The starting design was a nanobody modelled against a C-type lectin domain-containing protein from Panagrolaimus, with its CDRs and part of its framework laid across a helical surface and the neighbouring strands and loops.

The target sequence was: MNWTQGEQYCQAFGAHLASIHSYDEIHFLGSFVYTAHMALWVGAFSNDGGNSWEWSDRTPWDFNPWSNGYPNMHANACGILWDASMGDWTCNNIRQIICKKPLTV

The starting nanobody, numbered sequentially along the chain, was: EVQLVESGGGVVQPGGSLRLSCAASGSPVSELGSAWYRQAPGKQRELVALISRRGTTYSADSVKGRFTISRVNAKDTVYLQMNSLRPEDTALYYCYMLRWYDFDGVYYWGQGTLVTVSS

Co-folded model of the target and the binder:
Amino acid sequence: MNWTQGEQYCQAFGAHLASIHSYDEIHFLGSFVYTAHMALWVGAFSNDGGNSWEWSDRTPWDFNPWSNGYPNMHANACGILWDASMGDWTCNNIRQIICKKPLTV
Amino acid sequence: EVQLVESGGGVVQPGGSLRLSCAASGSPVSELGSAWYRQAPGKQRELVALISRRGTTYSADSVKGRFTISRVNAKDTVYLQMNSLRPEDTALYYCYMLRWYDFDGVYYWGQGTLVTVSS
């Protein structure tokens, strides 16, 4: 799935592509990357050429998930989780995804 | 080609300790993400611990505080120190390594080393 298809897939189950808000969370999500043996789409995106980033689930950008040297595309791009940190990548690339669902009250 | 050889498994009493080793050849371990997985009979393979290329670590909640992953780059070896072992830790333990090619991984599994915790 590309990033947009992945977000649509997650929303079909009442979820979004995963946002990342802590050291423990990025490493927990990183365990799925190791299981998949490839970088996975997460919910980060930029529509302003890489200048600002948002989570698709509309949660605050309150944690720095970036690998050293990232973001580096300087273009509209999507967040990809690898090696317990995030990079930016071409949103049309086909990958597996991580969905995150809010807790039900 | 990366090859992984595990050692250090065996039979140990509850509360005991074991240290698993995973020796890598064919690539420097400093260039690899590494993990230990385990699989008990009739269960799915589960992550035990991981160490990133930059050396950050994570352990599963079921083993947090008892198991520690580490890496010695000069020996091309990754370790799992297992303390305070319990019968539920009985499983086949697998070394896993991931070589990154941009955002794609080439993965490698060891053959597994058996850990049995019983009185």
């Amino acid at each position: 799935m590309n990033w947009t298809q992945g977000e649509q897939y997650c929303q079909a189950f009442g979820a979004h592509l995963a946002s990342i808000h802590s050291y423990d969370e990025i490493h927990f999500l990183g365990s799925f990357v190791y299981t998949a043996h490839m970088a996975l789409w997460v919910g980060a995106f930029s529509n302003d050429g890489g200048n600002s980033w948002e989570w698709s689930d509309r949660t605050p950008w309150d944690f720095n998930p970036w690998s050293n040297g990232y973001p580096n595309m300087h273009a509209n791009a999507c967040g990809i989780l690898w090696d317990a940190s995030m990079g930016d990548w071409t949103c049309n690339n086909i990958r597996q995804i991580i969905c995150k669902k809010p807790l039900t009250v | 080609e990366v090859q992984l050889v595990e050692s250090g498994g065996g039979v140990v009493q509850p509360g005991g300790s074991l240290r698993l080793s995973c020796a890598a050849s064919g690539s420097p371990v400093s260039e690899l993400g590494s993990a230990w997985y385990r699989q008990a009979p009739g269960k799915q393979r589960e992550l035990v611990a991981l160490i990133s290329r930059r050396g950050t670590t994570y352990s599963a909640d079921s083993v947090k505080g008892r198991f520690t992953i580490s890496r010695v780059n000069a020996k091309d070896t990754v370790y799992l120190q297992m303390n305070s072992l319990r019968p539920e830790d009985t499983a086949l333990y697998y070394c896993y390594m991931l070589r990154w090619y941009d955002f794609d991984g080439v993965y490698y599994w060891g053959q597994g080393t058996l850990v049995t915790v019983s009185s």

Every structure and outcome described here was computed, and none was measured.

The nanobody's Ala35, Leu50, Ile51, Tyr96 and Leu98 gathered around the target's helical Tyr34, while framework residues Tyr37 and Leu47 met the target's Thr35 and Ser31. CDR2 stretched from the target's Tyr23, His27 and Phe28 to its Trp82, Asp83, Ala84 and Ser85. CDR3 ran along the target loop from His37 to Ala39 and set Trp100 and Phe103 against the target's Trp82 and its neighbours. This design was the initial reference, and each candidate was made from, and compared with, the best design up to that point.

The first change was G105E in CDR3, where the glycine formed a backbone-to-backbone hydrogen bond with the target's His37. The candidate was a far poorer predicted binder, and it could not be placed reliably. Glycine takes little room and allows unusual backbone angles, and either property may have been needed this close to the target loop.

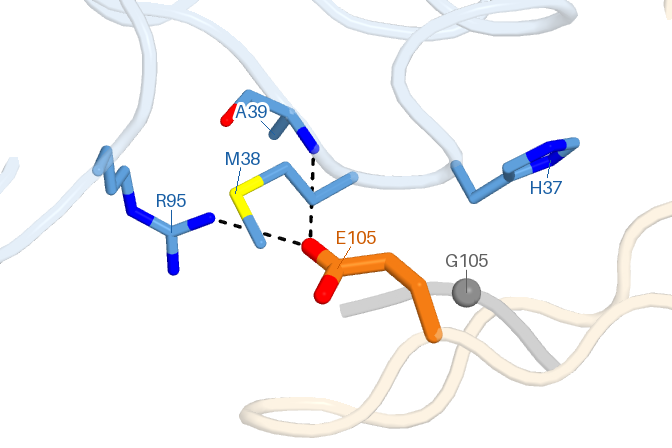
G105E beside the target's His37, Met38, Ala39 and Arg95, with the old side chain in gray, the new one in orange and target residues in blue. The close-ups each come from a single predicted structure, whose polar contacts are dashed; a bond that most other predictions lack is treated as absent in the text.

R53M replaced a CDR2 arginine that packed against the target's Trp82 and Asp83, engaging the aspartate through both a salt bridge and a backbone hydrogen bond. This was predicted to be strongly deleterious, and no convincing pose emerged. Methionine is long and flexible but uncharged, so the target's carboxylate probably lacked a partner.

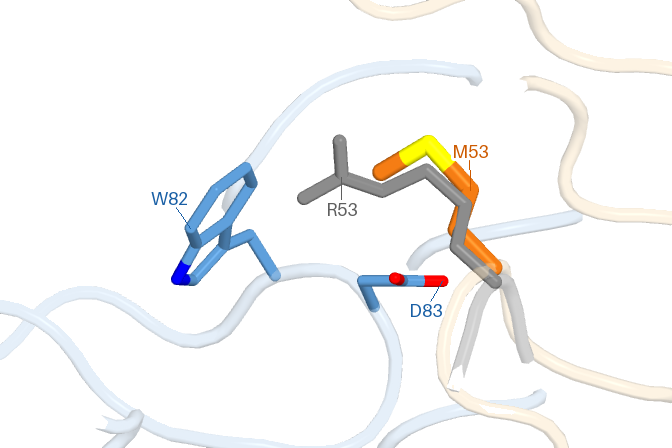
R53M laid onto the earlier design's pose, with the target's Trp82 and Asp83.

R53Y put tyrosine in place of the same arginine, the partner of the target's Trp82 and Asp83. The candidate was inferior by the score, though less severely than the methionine version, and its placement was also uncertain. An aromatic ring can pack against tryptophan and a hydroxyl can donate a hydrogen bond, but neither supplies a positive charge.

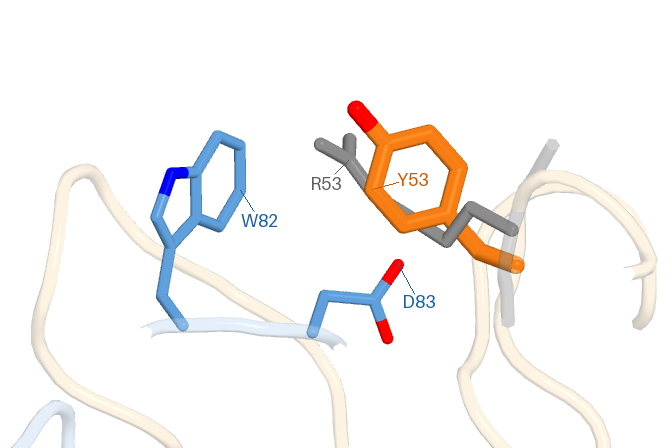
R53Y near the target's Trp82 and Asp83.

Further along CDR2, T56I changed a threonine that rested on the target's Tyr23 and His27 and hydrogen-bonded to the histidine. The result was a poorer predicted binder with no dependable pose. Isoleucine removed the hydroxyl and added bulk, either of which could have unsettled the contact with the helix.

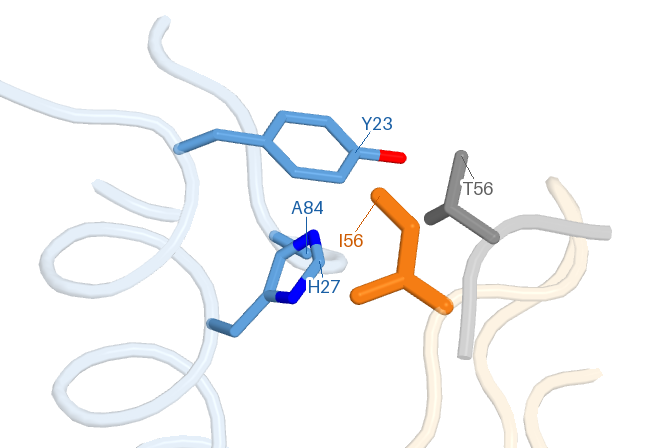
T56I with the target's Tyr23, His27 and Ala84.

G33R introduced arginine at a CDR1 glycine that only grazed the target's Tyr34 and Asp83. By the score it was far inferior, and its binding mode was unresolved. A nearby aspartate might seem inviting for arginine, but the gap was probably too small for so long a side chain.

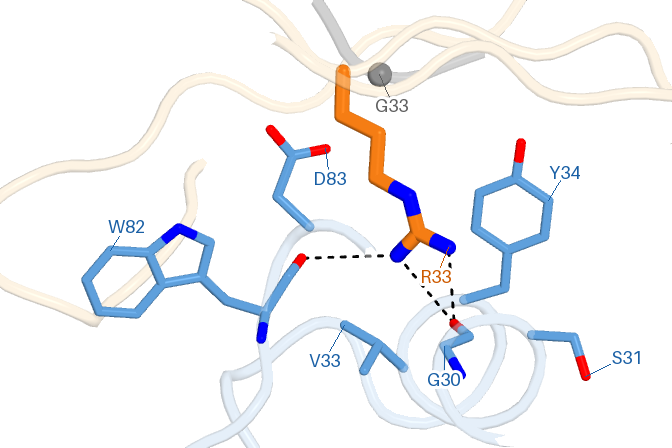
G33R among the target's Gly30, Ser31, Val33, Tyr34, Trp82 and Asp83.

In CDR3, Y107L exchanged a tyrosine that lay against the target's His37. The change was predicted to be highly deleterious and left no trustworthy model of the complex. Leucine may have fitted the histidine or the surrounding CDR3 less well, although the original contact alone did not explain so large a drop.

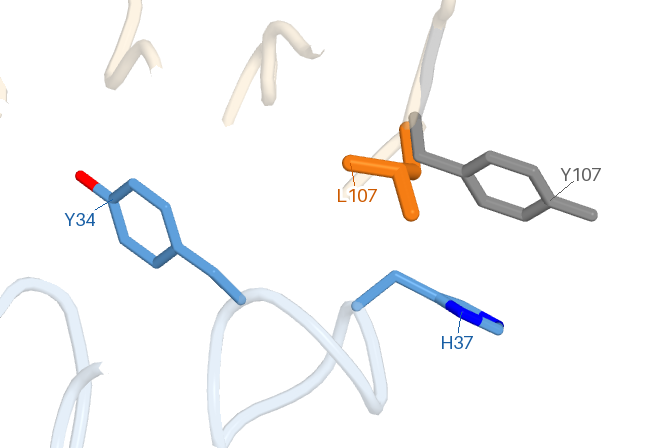
L107 from the Y107L change, laid onto the earlier design's pose, with the target's Tyr34 and His37.

F103V+D104Y altered adjacent CDR3 residues. Phe103 packed against the target's Ala39, Tyr70, Ile80, Trp82, Gly87 and Trp89, and its backbone hydrogen-bonded to Ala39 and Arg95. The nanobody's Asp104 formed a salt bridge with that same arginine. The pair gave a much poorer predicted binder that found no settled position. A large hydrophobic contact and a charge pair were disturbed together, so this candidate could not separate their effects.

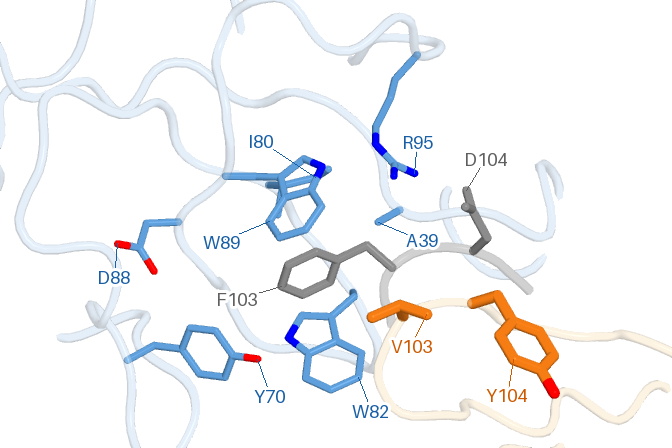
F103V+D104Y laid onto the earlier design's pose, with the target's Ala39, Tyr70, Ile80, Trp82, Asp88, Trp89 and Arg95.

G105I placed isoleucine at the glycine whose backbone paired with the target's His37. It proved far inferior by the score, again without a reliable pose. Since an acidic and a hydrophobic side chain had both fared badly, the likely problem was crowding or backbone strain more than polarity.

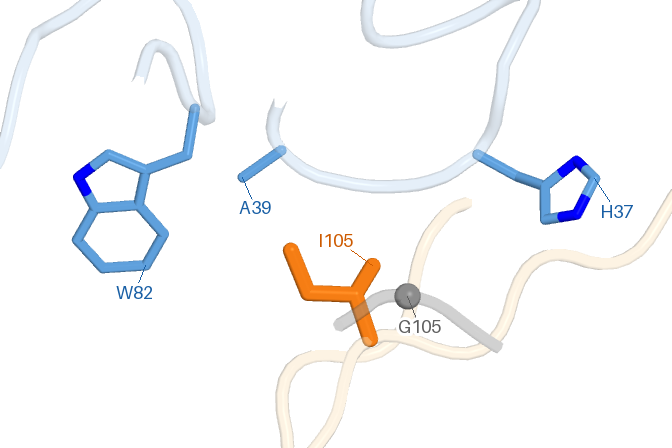
G105I laid onto the earlier design's pose, with the target's His37, Ala39 and Trp82.

L98R changed the CDR3 leucine that packed against the target's Tyr34 and His37. The prediction was strongly deleterious, and the complex was poorly defined. Arginine presumably brought too much length and charge to a place where a compact hydrophobic group had met the rings.

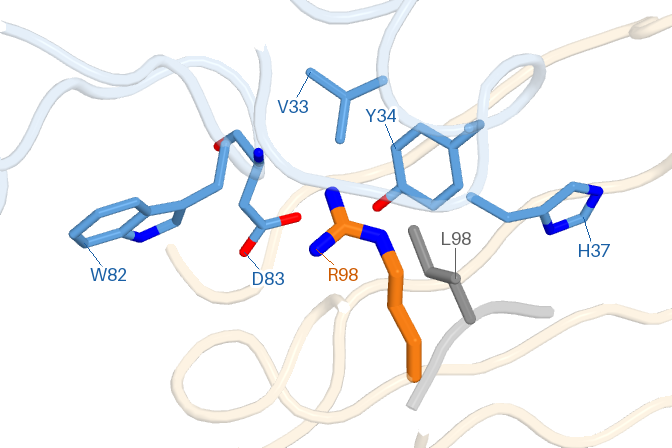
L98R with the target's Val33, Tyr34, His37, Trp82 and Asp83.

Y96F removed only the hydroxyl from a CDR3 tyrosine that packed on the target's Tyr34 and hydrogen-bonded to its backbone. This candidate was a far poorer predicted binder and had no credible placement. Because the ring was retained, the result pointed to the hydrogen bond as an important anchor.

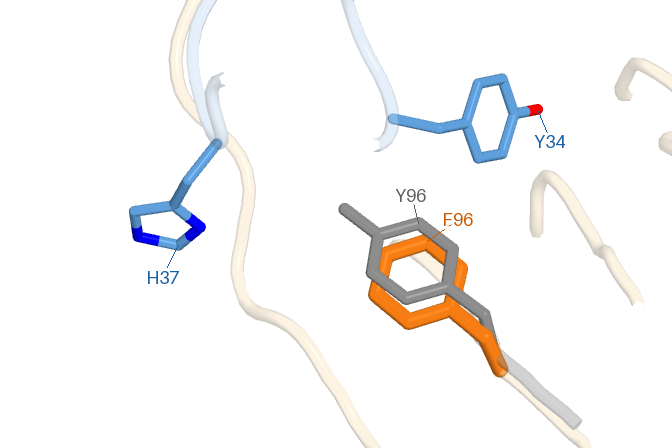
Y96F beside the target's Tyr34 and His37.

Y96L substituted leucine for that tyrosine, in the same contact with the side chain and backbone of the target's Tyr34. The score put it far below the reference, with the pose again uncertain. Both replacements lacked the hydroxyl, which suggested that hydrophobic character alone was insufficient here.

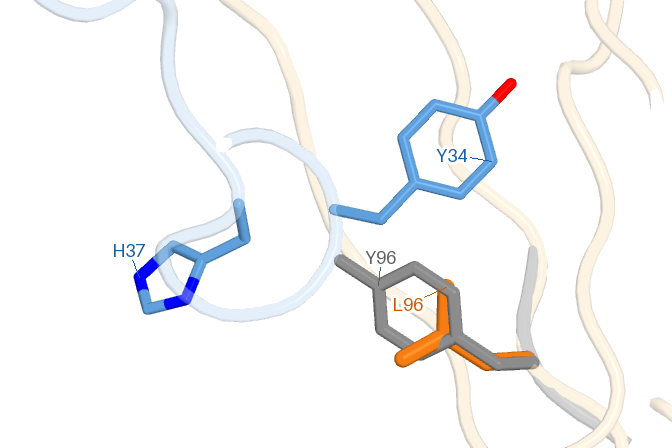
Y96L laid onto the earlier design's pose, with the target's Tyr34 and His37.

F103V was then tried by itself, changing the phenylalanine that sat among the target's Tyr70, Ile80, Trp82 and Trp89 while leaving the nanobody's Asp104 intact. It was predicted to be severely deleterious and yielded no firm pose. Valine was probably too short to fill this largely aromatic site. The change was thus enough on its own to cause a large drop, and the effect of D104Y remained unknown.

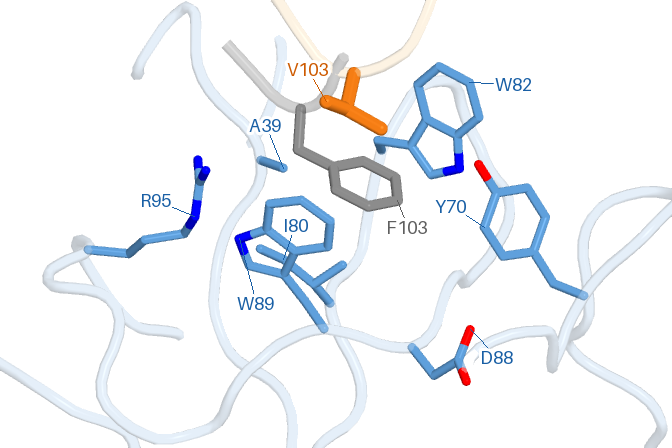
F103V laid onto the earlier design's pose, with the target's Ala39, Tyr70, Ile80, Trp82, Asp88, Trp89 and Arg95.

T56S trimmed a methyl group from the CDR2 threonine that touched the target's Tyr23 and hydrogen-bonded to its His27. The candidate was a better predicted binder and became the reference. Serine kept the packing on both residues as well as the hydrogen bond, so the contacts did not explain the gain. Taken with the isoleucine result, it suggested that a small hydroxyl-bearing side chain suited this spot.

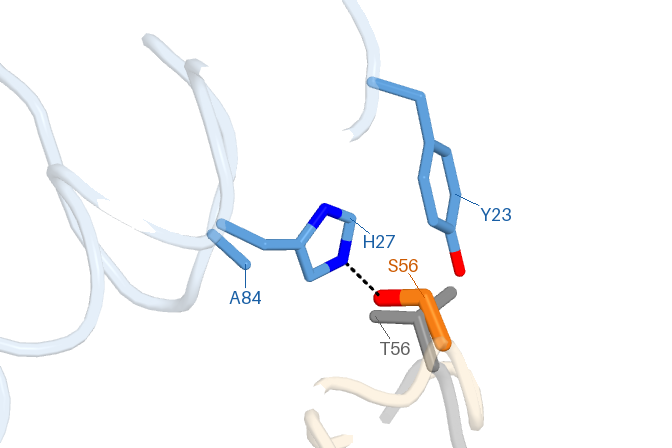
T56S with the target's Tyr23, His27 and Ala84.

On that background, Y107P put proline in place of the CDR3 tyrosine lying against the target's His37. This was predicted to be beneficial and was carried forward. Proline still packed on the histidine, so an aromatic ring was evidently dispensable. Its restricted backbone may have steadied CDR3 in a way leucine could not, though the contacts offered no direct explanation.

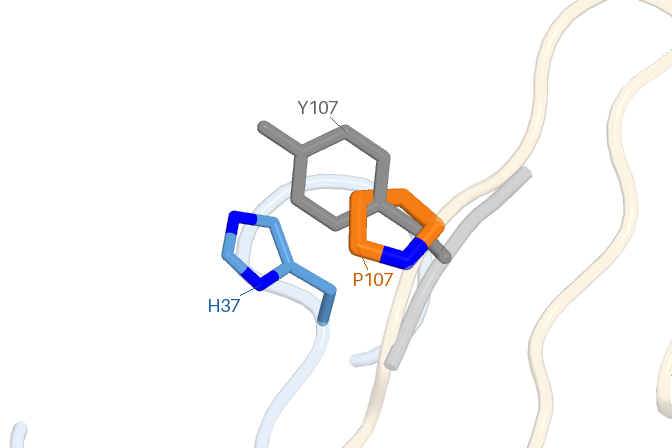
Y107P beside the target's His37.

G33S+D102N changed the CDR1 glycine that brushed the target's Tyr34 and Asp83, together with a CDR3 aspartate that made only slight contact with the target's Trp82. The candidate was superior by the score, and both changes entered the reference. Ser33 packed on the target's Tyr34 and hydrogen-bonded to Asp83, apparently fitting where arginine had not. Asn102 only skimmed the target's Trp82 and Trp89. The serine offered the more visible explanation, but removing a negative charge could also have helped, and neither change was tested alone.

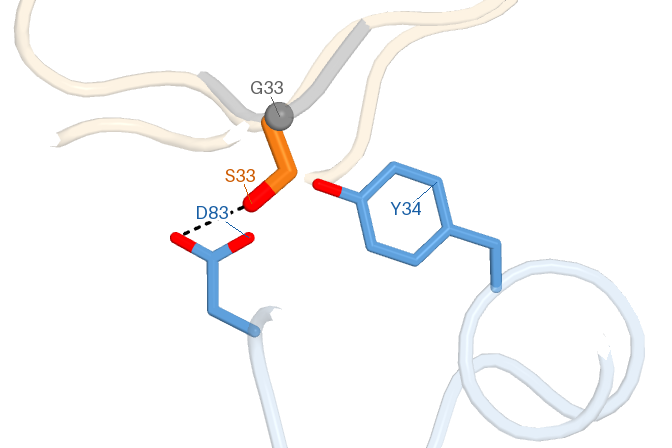
G33S with the target's Tyr34 and Asp83.

L50W+R54V altered two CDR2 positions. Leu50 packed on the target's Ser31 and Tyr34, while Arg54 hydrogen-bonded to the target's Ser85 and the backbone of its Ala84. The combination was a poorer predicted binder and was set aside. Trp50 spread across the target's His27, Gly30, Ser31, Tyr34 and Ala84 and hydrogen-bonded to Ser31, whereas Val54 made no lasting contact. The nanobody's Ser52 gained packing on the target's Asp83, but its Ser56 lost the packing on Tyr23 and the bond to His27, and its Tyr37 lost the bond to the backbone of the target's Thr35. The added packing apparently did not repay the lost hydrogen bonds, though neither change could be blamed individually.

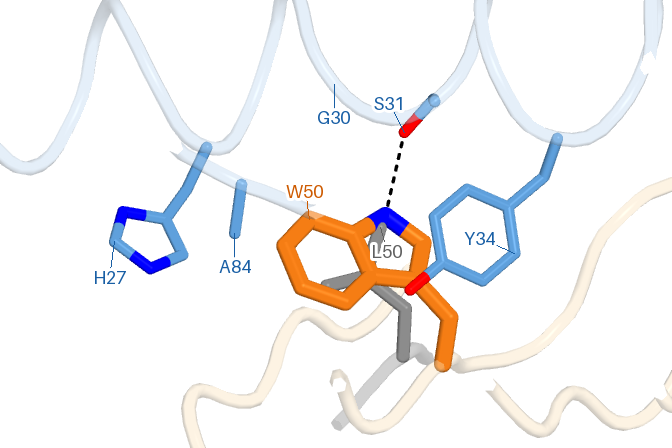
L50W against the target's His27, Gly30, Ser31, Tyr34 and Ala84.

R53H changed the arginine that, in the current reference, still packed on the target's Trp82 and held Asp83 by a salt bridge and a backbone hydrogen bond. The candidate was far inferior by the score and could not be positioned with any certainty. Histidine is shorter and mostly uncharged at neutral pH, which probably made it a weak substitute beside the carboxylate.

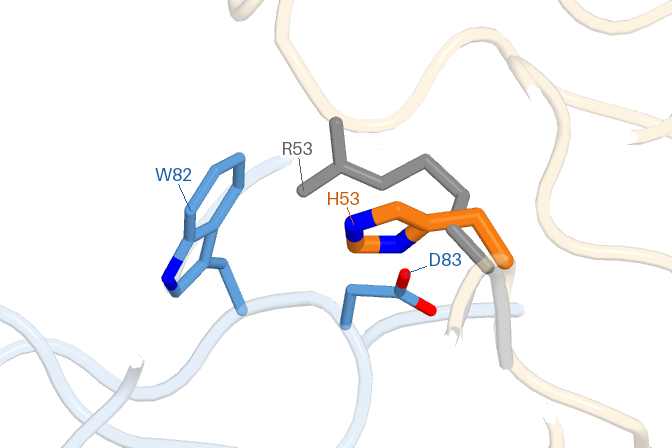
R53H laid onto the earlier design's pose, with the target's Trp82 and Asp83.

L98N placed asparagine at the leucine packed against the target's Tyr34 and His37. It gave a much poorer predicted binder. Asn98 lost the tyrosine contact and scarcely reached the histidine, and the nanobody's Tyr37 lost its hydrogen bonds to both the side chain and backbone of the target's Thr35. Together with the arginine result, this suggested that hydrophobic packing here helped seat the neighbouring framework.

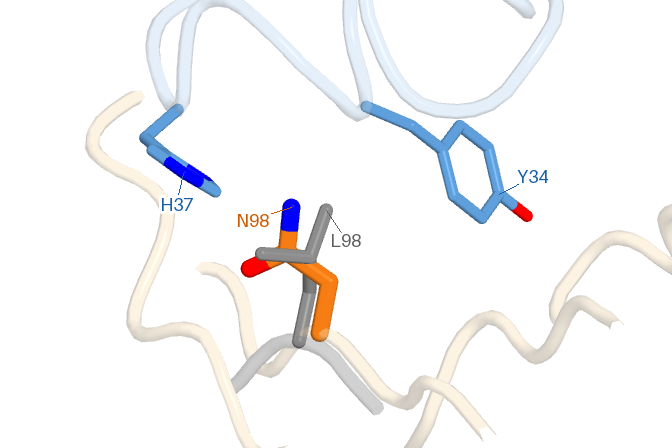
L98N with the target's Tyr34 and His37.

R53N brought asparagine to the arginine position facing the target's Trp82 and Asp83. The change was predicted to be strongly deleterious. Asn53 packed on the aspartate and hydrogen-bonded to it through both backbone and side chain, but the salt bridge and tryptophan contact were gone. The nanobody's Tyr37 also lost its bond to the backbone of the target's Thr35, and its Leu47 left the target's Ser31. Neutral hydrogen bonding apparently could not replace arginine's charge and reach.

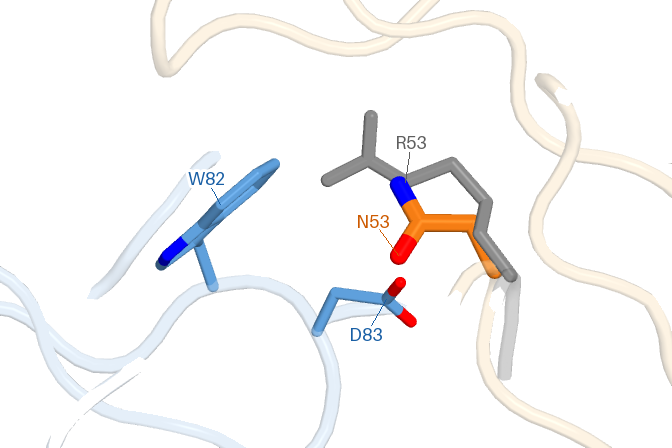
R53N beside the target's Trp82 and Asp83.

The best design overall carried G33S+T56S+D102N+Y107P. It was a far better predicted binder than the start, with a confidently modelled interface that preserved most of the original contacts. Besides the bond from Ser33, it had added hydrogen bonds from the nanobody's Tyr37 to the backbone of the target's Thr35, and from the backbone of its Thr57 to the target's Tyr23.

Its sequence was: EVQLVESGGGVVQPGGSLRLSCAASGSPVSELSSAWYRQAPGKQRELVALISRRGSTYSADSVKGRFTISRVNAKDTVYLQMNSLRPEDTALYYCYMLRWYNFDGVPYWGQGTLVTVSS

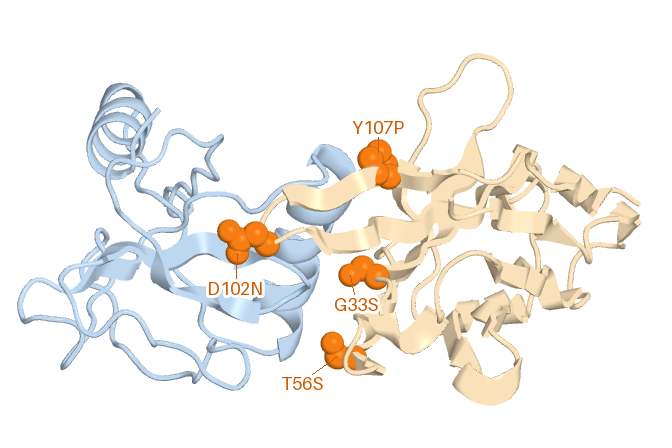
The whole final complex, with the target in pale blue, the nanobody in pale orange and the side chains that differ from the start as orange spheres.

For this target, the predictions favored a binder with Tyr96 keeping its hydroxyl on the backbone of the target's Tyr34, and hydrophobic Leu98 covering that tyrosine and the target's His37. They favored the long, positive Arg53 against the target's Trp82 and Asp83, the large aromatic Phe103 among the target's Tyr70, Ile80, Trp82 and Trp89, and Gly105 where the backbones met. The binder's Trp100 and its Asp104 salt bridge to the target's Arg95 persisted but were never tested individually.

Around these anchors, the predictions preferred compact residues on the binder: serine at 56 facing the target's His27, proline at 107 against its His37 and, as a pair, serine at 33 and asparagine at 102. They argued against long or bulky side chains at 33, 56 and 105, neutral replacements at 53, polar ones at 98, valine at 103, leucine at 107, loss of the hydroxyl at 96, and extra packing that came at the cost of established hydrogen bonds.